A phenylalanine in a loop offers its aromatic ring to the binder at this site on the DUF4911 domain-containing protein from Erysipelothrix. Around it lie other nonpolar loop residues and strands bearing several polar side chains. The binder is a nanobody, and every structure and binding effect described here comes from computation, with nothing measured.

Target, possibly one domain of the protein: MIQISSPLKRDFIKGLFEDYEVEGFVYTLEKEQGIKLIYSVNKPDQMDRAIRLFKDRIKESDLGRTLFFQVVEI

Starting nanobody: QVQLVETGGGLVQPGGSLRLSCTASGFISSDAVMTWYRQAPGKQRELVAVIFLLNDETNYTDSVRGRFTISRDNTKNMVYLQMNSLKPEDTAVYYCNVDDNESWGQGTQVTVSS

The predicted pose of the binder on its target:
Amino acid sequence: MIQISSPLKRDFIKGLFEDYEVEGFVYTLEKEQGIKLIYSVNKPDQMDRAIRLFKDRIKESDLGRTLFFQVVEI
Amino acid sequence: QVQLVETGGGLVQPGGSLRLSCTASGFISSDAVMTWYRQAPGKQRELVAVIFLLNDETNYTDSVRGRFTISRDNTKNMVYLQMNSLKPEDTAVYYCNVDDNESWGQGTQVTVSS
Repeated sequence: MIQISSPLKRDFIKGLFEDYEVEGFVYTLEKEQGIKLIYSVNKPDQMDRAIRLFKDRIKESDLGRTLFFQVVEI
Repeated sequence: QVQLVETGGGLVQPGGSLRLSCTASGFISSDAVMTWYRQAPGKQRELVAVIFLLNDETNYTDSVRGRFTISRDNTKNMVYLQMNSLKPEDTAVYYCNVDDNESWGQGTQVTVSS
């Protein structure tokens, strides 16, 4: 499971991962709790790569580059 | 909701230092996110620094990186902003927040002027 903490723009972040696949990784939103989004990953044995690609997806956008967010495995 | 009180602002000369304090009342989750913002006259409020309480990871906007340090005192629900090498462009009202709390404090004025 991946937890994303972002005080701002959580709807924008969710939109980035709707109908999205990269290197065969698919992210499924499981829970929203306050400023946190919880995702499952279809390749849980490759979590380090999954987290890297998640962060890269956010930072490739102009808006995402302005966000302070944290992504951790839980 | 959490109530926030910012203190420690003042008038300083360029190159000076200030330490801001943010006191939060109410319950603060151990994995909350605490943030400093600032707002200069005629500008929108901007992010300055963040600390993620889960693991004390920090981040800063580029204009303050290397000069400002965010820190916290877990035992007192307090967050600090140590501001060094202050510049006139740092002049603003500084606000803290917890997560996306809707109630802002009154802020604390920082004025950097010769």

Numbering is sequential along each chain, with no antibody scheme applied. That phenylalanine, target F68, meets binder framework residue L47 and CDR2 residues V50 and N59. Elsewhere, CDR2 reaches target S5, F69, Q70 and V72, CDR1 touches P7, I35 and K36, and CDR3 meets R10 and I35. Each mutant is made from and compared with the template, the best design so far.

## D31N in CDR1

What happens when binder D31 loses its charge?

With D31N, predicted affinity falls. The aspartate forms a salt bridge with target K36, whereas asparagine rests against that lysine and makes a backbone hydrogen bond. Binder V33 also loses contact with target P7. The new bond apparently does not repay these losses.

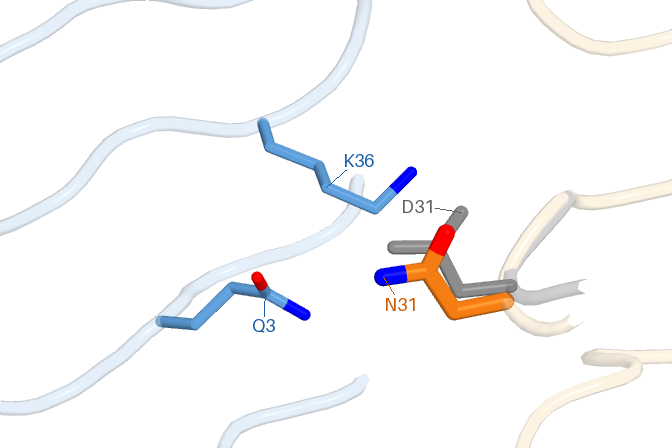
D31N beside target Q3 and K36, with the old side chain gray, the new one orange and target residues blue. Each close-up shows one of several predicted models, with close polar atoms joined by dashes; the text goes by what most predictions agree on, which may be fewer bonds.

## N55V in CDR2

How does valine compare with asparagine at binder position 55?

N55V is predicted to diminish binding. Asparagine hydrogen-bonds to target Q70, which the nonpolar valine only grazes. Contacts shift around target P7 and K36, and binder D100 loses its salt bridge to target R10, but the missing bond to Q70 is the most direct candidate explanation.

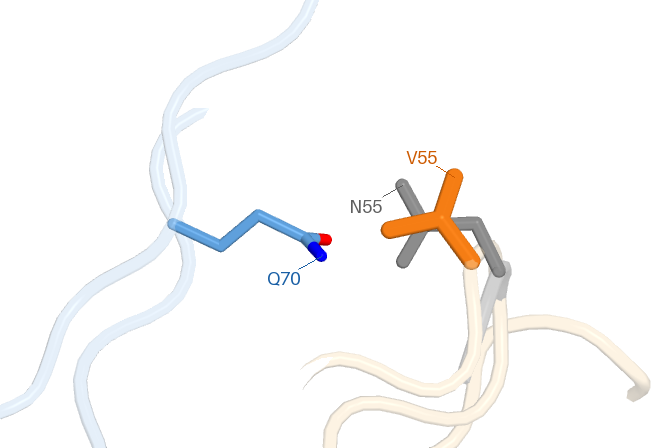
N55V beside target Q70.

## L54R in CDR2

What does a long, charged side chain do at binder position 54?

With L54R, the modelled interface improves. Arginine lies against target V72 as leucine does, while binder D31 gains a hydrogen bond to target Q3 and a backbone hydrogen bond to K36. Arginine's hydrocarbon stem can stand in for leucine, and the benefit may come indirectly through CDR1. This mutant becomes the template.

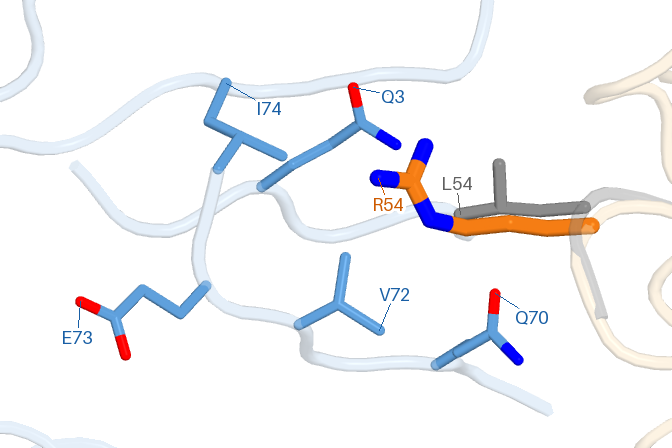
L54R with target Q3, Q70, V72, E73 and I74.

## F52T in CDR2

How does the interface respond to threonine in place of binder F52?

F52T makes the modelled interface deteriorate sharply. The phenylalanine ring spans target S5, F69 and Q70, and threonine is probably too small to cover that surface. The mutant cannot be placed reliably on the target, so its contacts are unknown.

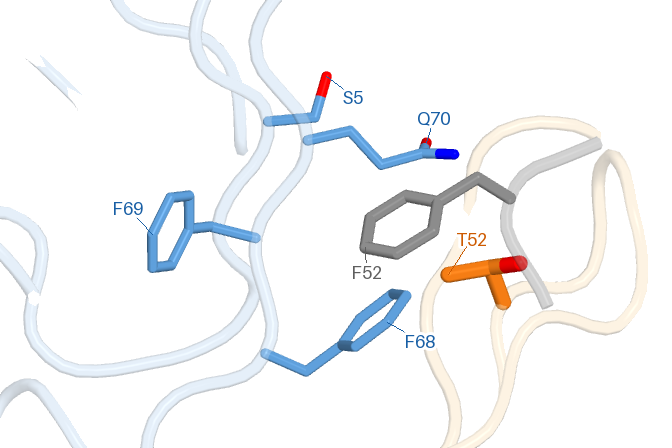
F52T with target S5, F68, F69 and Q70.

## R54G in CDR2

What follows from removing the side chain of binder R54?

Predicted affinity is lower for R54G. Glycine gives up the packing against target V72 and finds no lasting replacement. Binder D31 also loses its hydrogen bonds to target Q3 and K36 and its packing on K36, again suggesting that position 54 influences how CDR1 sits.

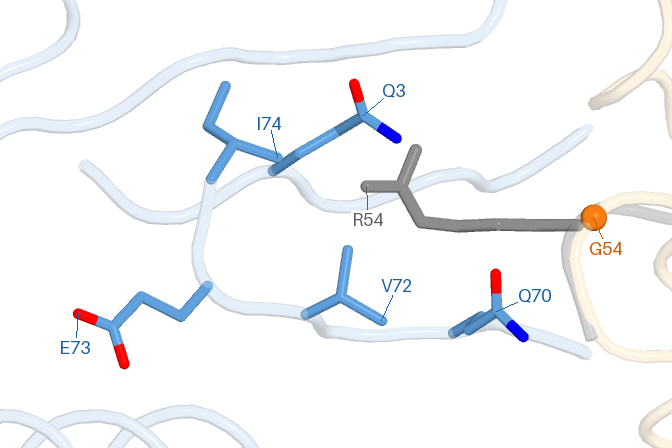
R54G with target Q3, Q70, V72, E73 and I74.

## D31T in CDR1

How does a hydroxyl compare with a carboxylate at binder position 31?

Predicted affinity falls with D31T. Threonine hydrogen-bonds to target K36 but lacks the aspartate's packing against that residue and its bond to target Q3. As with asparagine, a neutral partner for the lysine seems insufficient.

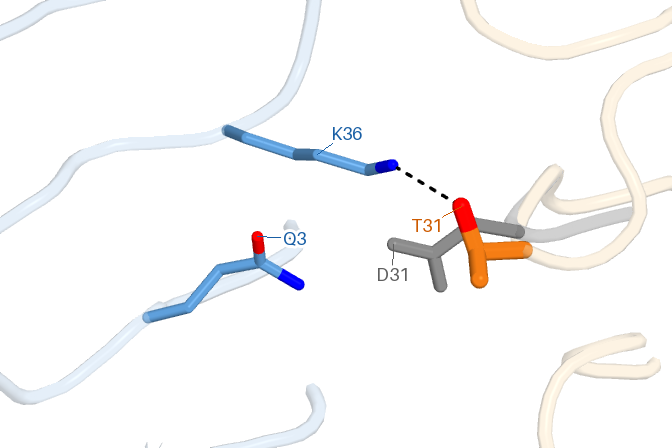
D31T beside target Q3 and K36.

## D99R in CDR3

What does reversing the charge of binder D99 do?

D99R is predicted to diminish binding greatly. Aspartate rests against target I35, whereas arginine keeps no consistent contact, and binder D31 stops packing against target K36. The longer, positive side chain may be hard to accommodate at a site that already carries target R10 and K36.

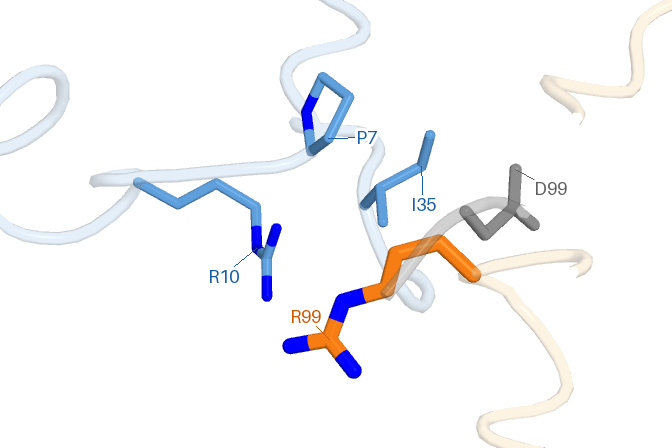
D99R with target P7, R10 and I35.

## R54Y in CDR2

How does an aromatic ring fare at binder position 54?

The modelled interface deteriorates with R54Y. Tyrosine still touches target V72, but binder D31 loses the hydrogen bonds to target Q3 and K36 that arrived with arginine. Covering V72 therefore seems to be only part of this position's role.

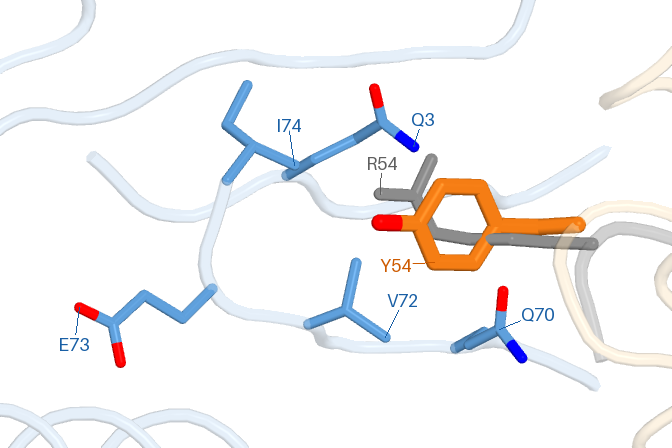
R54Y with target Q3, Q70, V72, E73 and I74.

## N55D in CDR2

What if the amide of binder N55 becomes an acid?

N55D leaves predicted affinity about the same. Aspartate has nearly the shape of asparagine and also hydrogen-bonds to target Q70, suggesting that the polar contact matters more than charge. The template keeps N55.

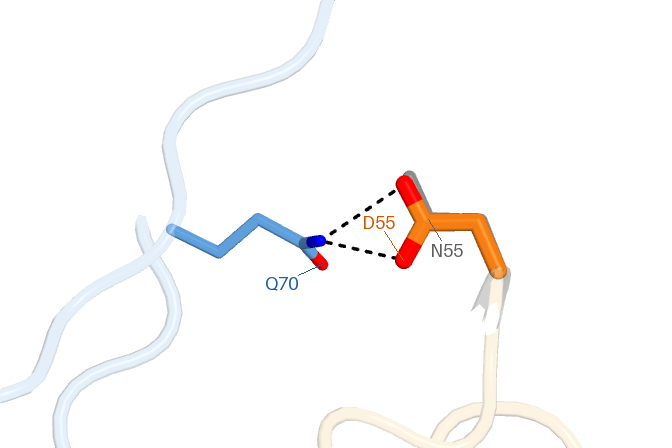
N55D beside target Q70.

## E57K in CDR2

What is the effect of a positive charge at binder position 57?

With E57K, predicted binding is essentially unchanged. Glutamate's hydrogen bond to target Q70 gives way to a glancing touch. Meanwhile, binder T35 and L47 gain contact with target P7, and binder D100 with target G34. Either these gains compensate or the bond contributes little. The mutation is not carried forward.

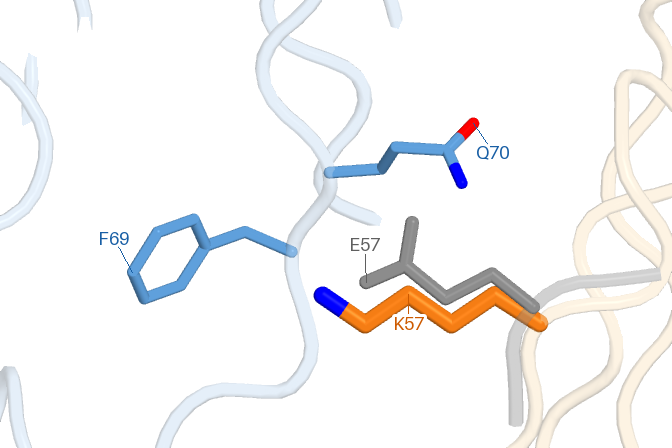
E57K beside target F69 and Q70.

## D100N in CDR3

What happens when binder D100 is made neutral?

Predicted affinity rises with D100N. The salt bridge to target R10 disappears, but asparagine keeps the contact with target I35 and adds G34, while binder T35 settles against target P7. Exposed salt bridges often contribute little because water competes for both charges, so closer packing may outweigh the loss. The template now carries L54R and D100N.

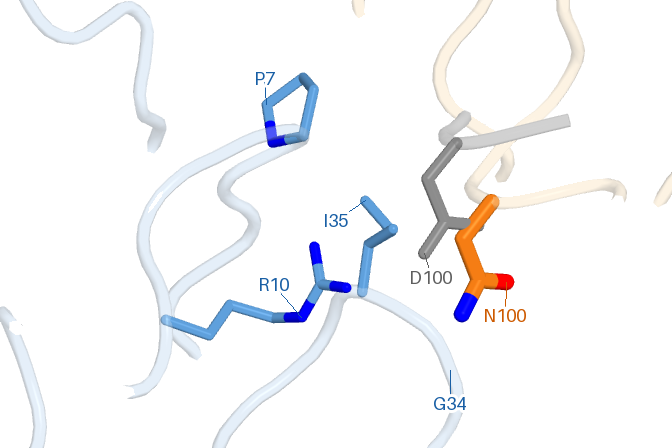
D100N with target P7, R10, G34 and I35.

## F52S in CDR2

How does serine fare at binder position 52?

Predicted affinity is far lower for F52S. The ring that covers target S5, F69 and Q70 is gone, and no dependable arrangement of the complex emerges. Together with threonine, this suggests that a small polar residue cannot replace the ring's broad surface.

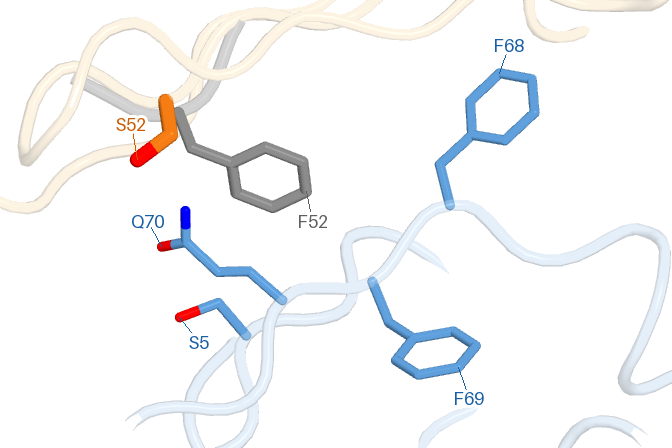
F52S, overlaid on the template's pose, with target S5, F68, F69 and Q70.

## F52W in CDR2

What about a larger ring at the same position?

With F52W, predicted affinity falls steeply. Tryptophan keeps target F69 and Q70 and reaches F68, but loses S5. Binder D31 trades packing on target K36 for a salt bridge, and binder D99 comes off target I35. The extra bulk may shift the whole binder, so fit appears to matter as well as aromatic character.

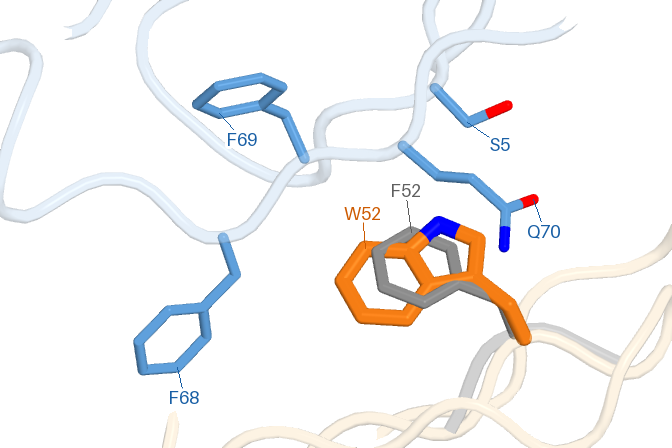
F52W with target S5, F68, F69 and Q70.

## D31E in CDR1

What does a longer acid do at binder position 31?

D31E makes the modelled interface deteriorate severely. Glutamate retains the backbone hydrogen bond with target K36 and forms a salt bridge to it, yet loses the packing there and the bond to target Q3. Given the neutral mutants as well, this position seems to need both aspartate's charge and its short reach.

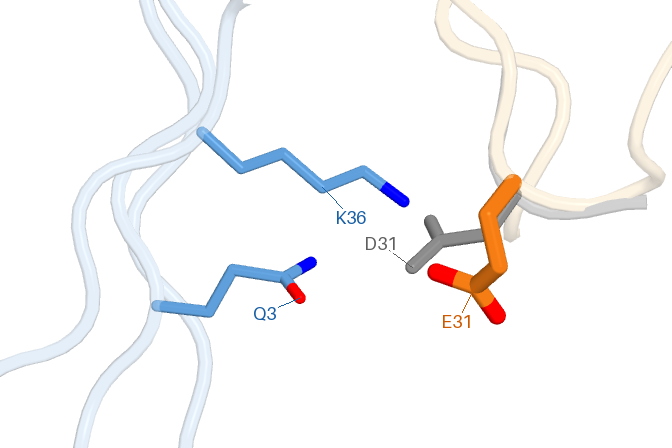
D31E beside target Q3 and K36.

## N59W in CDR2

How does tryptophan at binder position 59 suit the neighboring target phenylalanine?

N59W is predicted to diminish binding drastically. Asparagine lies against target F68, whereas the mutant has no trustworthy placement from which to read contacts. Aromatic rings often pair well, but there may simply be no room for one this large.

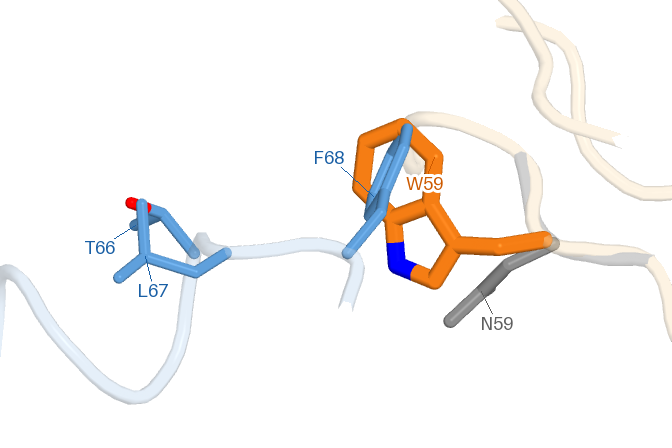
N59W, overlaid on the template's pose, with target T66, L67 and F68.

## R54Y alongside N100

How does tyrosine at binder position 54 fare now that the template includes D100N?

Here R54Y gives much lower predicted affinity. Tyrosine preserves the contact with target V72, and binder D31 gains a salt bridge to target K36, but binder N100 loses target G34. On both templates, the cost seems to arise away from the mutation itself.

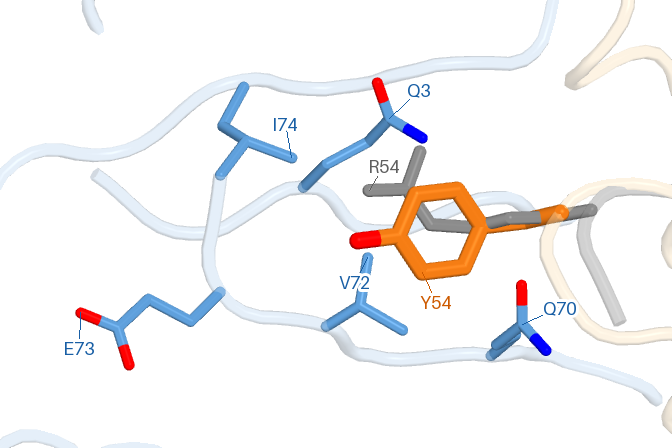
R54Y with target Q3, Q70, V72, E73 and I74.

## N55V alongside R54 and N100

What does valine at binder position 55 do in this template?

Predicted affinity falls sharply with N55V. Valine now packs against target Q70, but its side chain cannot supply asparagine's hydrogen bond. Binder D99 loses target I35, while binder D31 gains a salt bridge to target K36. Nonpolar contact appears to be a poor substitute for bonding to Q70.

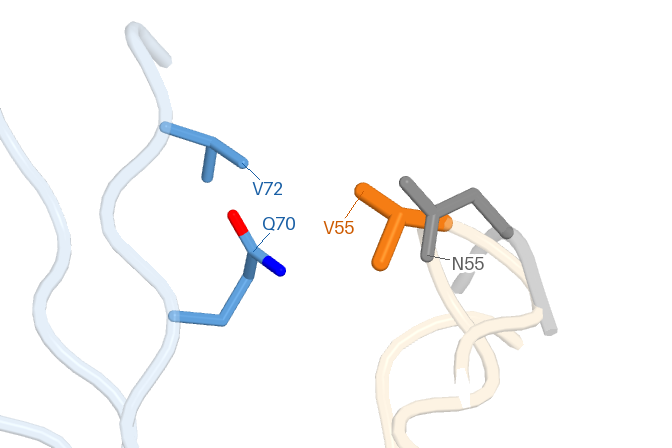
N55V beside target Q70 and V72.

## E57L in CDR2

How does a nonpolar side chain behave at binder position 57?

The modelled interface deteriorates greatly with E57L. Leucine only brushes target Q70, losing glutamate's hydrogen bond, and binder N100 exchanges its contact with target G34 for a hydrogen bond to the backbone of target P7. Lysine loses the Q70 bond without penalty, so that loss alone does not explain the result. Polarity may be what counts, although the two mutants come from different templates.

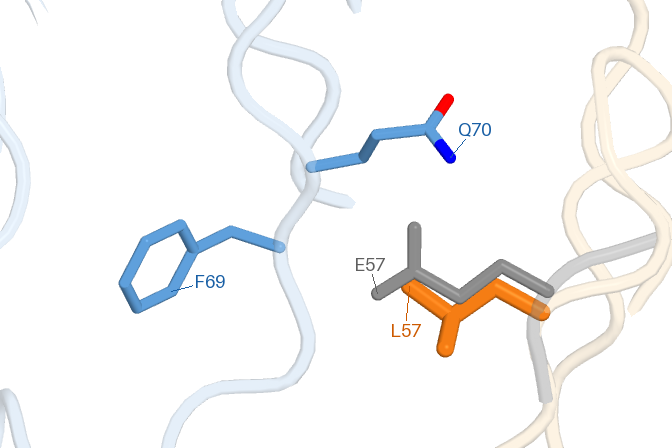
E57L beside target F69 and Q70.

## D99R alongside N100

What does arginine do at binder position 99 when its neighbor is neutral?

D99R again gives far lower predicted affinity. The template's aspartate touches target I35, but this mutant cannot be positioned with confidence. Arginine thus seems unsuitable whether or not position 100 is charged, though its size and charge cannot be separated as causes.

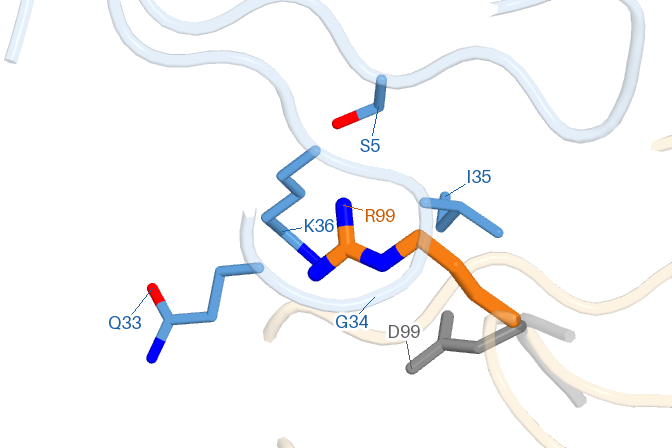
D99R, overlaid on the template's pose, with target S5, Q33, G34, I35 and K36.

## What the predictions favor

The best design carries L54R and D100N: QVQLVETGGGLVQPGGSLRLSCTASGFISSDAVMTWYRQAPGKQRELVAVIFLRNDETNYTDSVRGRFTISRDNTKNMVYLQMNSLKPEDTAVYYCNVDNNESWGQGTQVTVSS

Its predicted affinity is much higher than that of the starting nanobody, and its interface is modelled with moderate confidence.

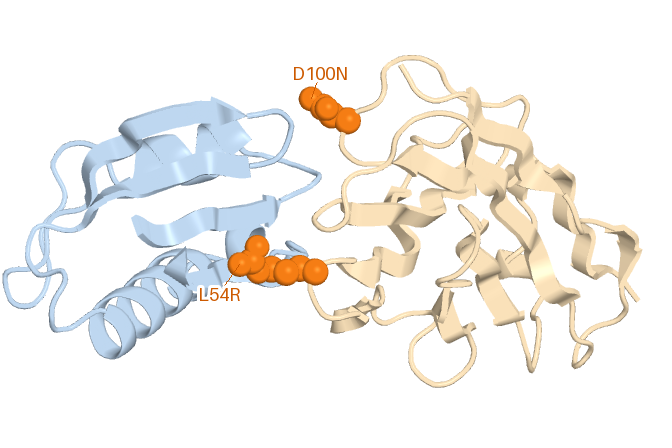
The final complex, with the target pale blue, the binder pale orange and the side chains changed by L54R and D100N as orange spheres.

The predictions favor phenylalanine at binder position 52, fitted against target S5, F69 and Q70, and aspartate at 31, engaging target Q3 and K36. Arginine is the best residue tried at binder position 54, where it covers target V72 and appears to support the bonds made by D31. In CDR3, aspartate at 99 and neutral asparagine at 100 suit the target loop around G34 and I35.

Facing target Q70, the models prefer a small hydrogen-bonding residue at binder position 55, either asparagine or aspartate, and accept glutamate or lysine at 57. Binder N59 meets target F68 alongside L47 and V50, while binder V33 and T35 touch target I35 and P7 respectively. Those last four binder positions are never mutated, so their preferences remain open.

The predictions argue against small polar residues or tryptophan at binder position 52, tryptophan at 59, arginine at 99, glycine or tyrosine at 54, nonpolar residues at 55 and 57, and a longer or neutral side chain at 31. Across this site, they tend to favor close packing and well-placed hydrogen bonds over a salt bridge gained at their expense.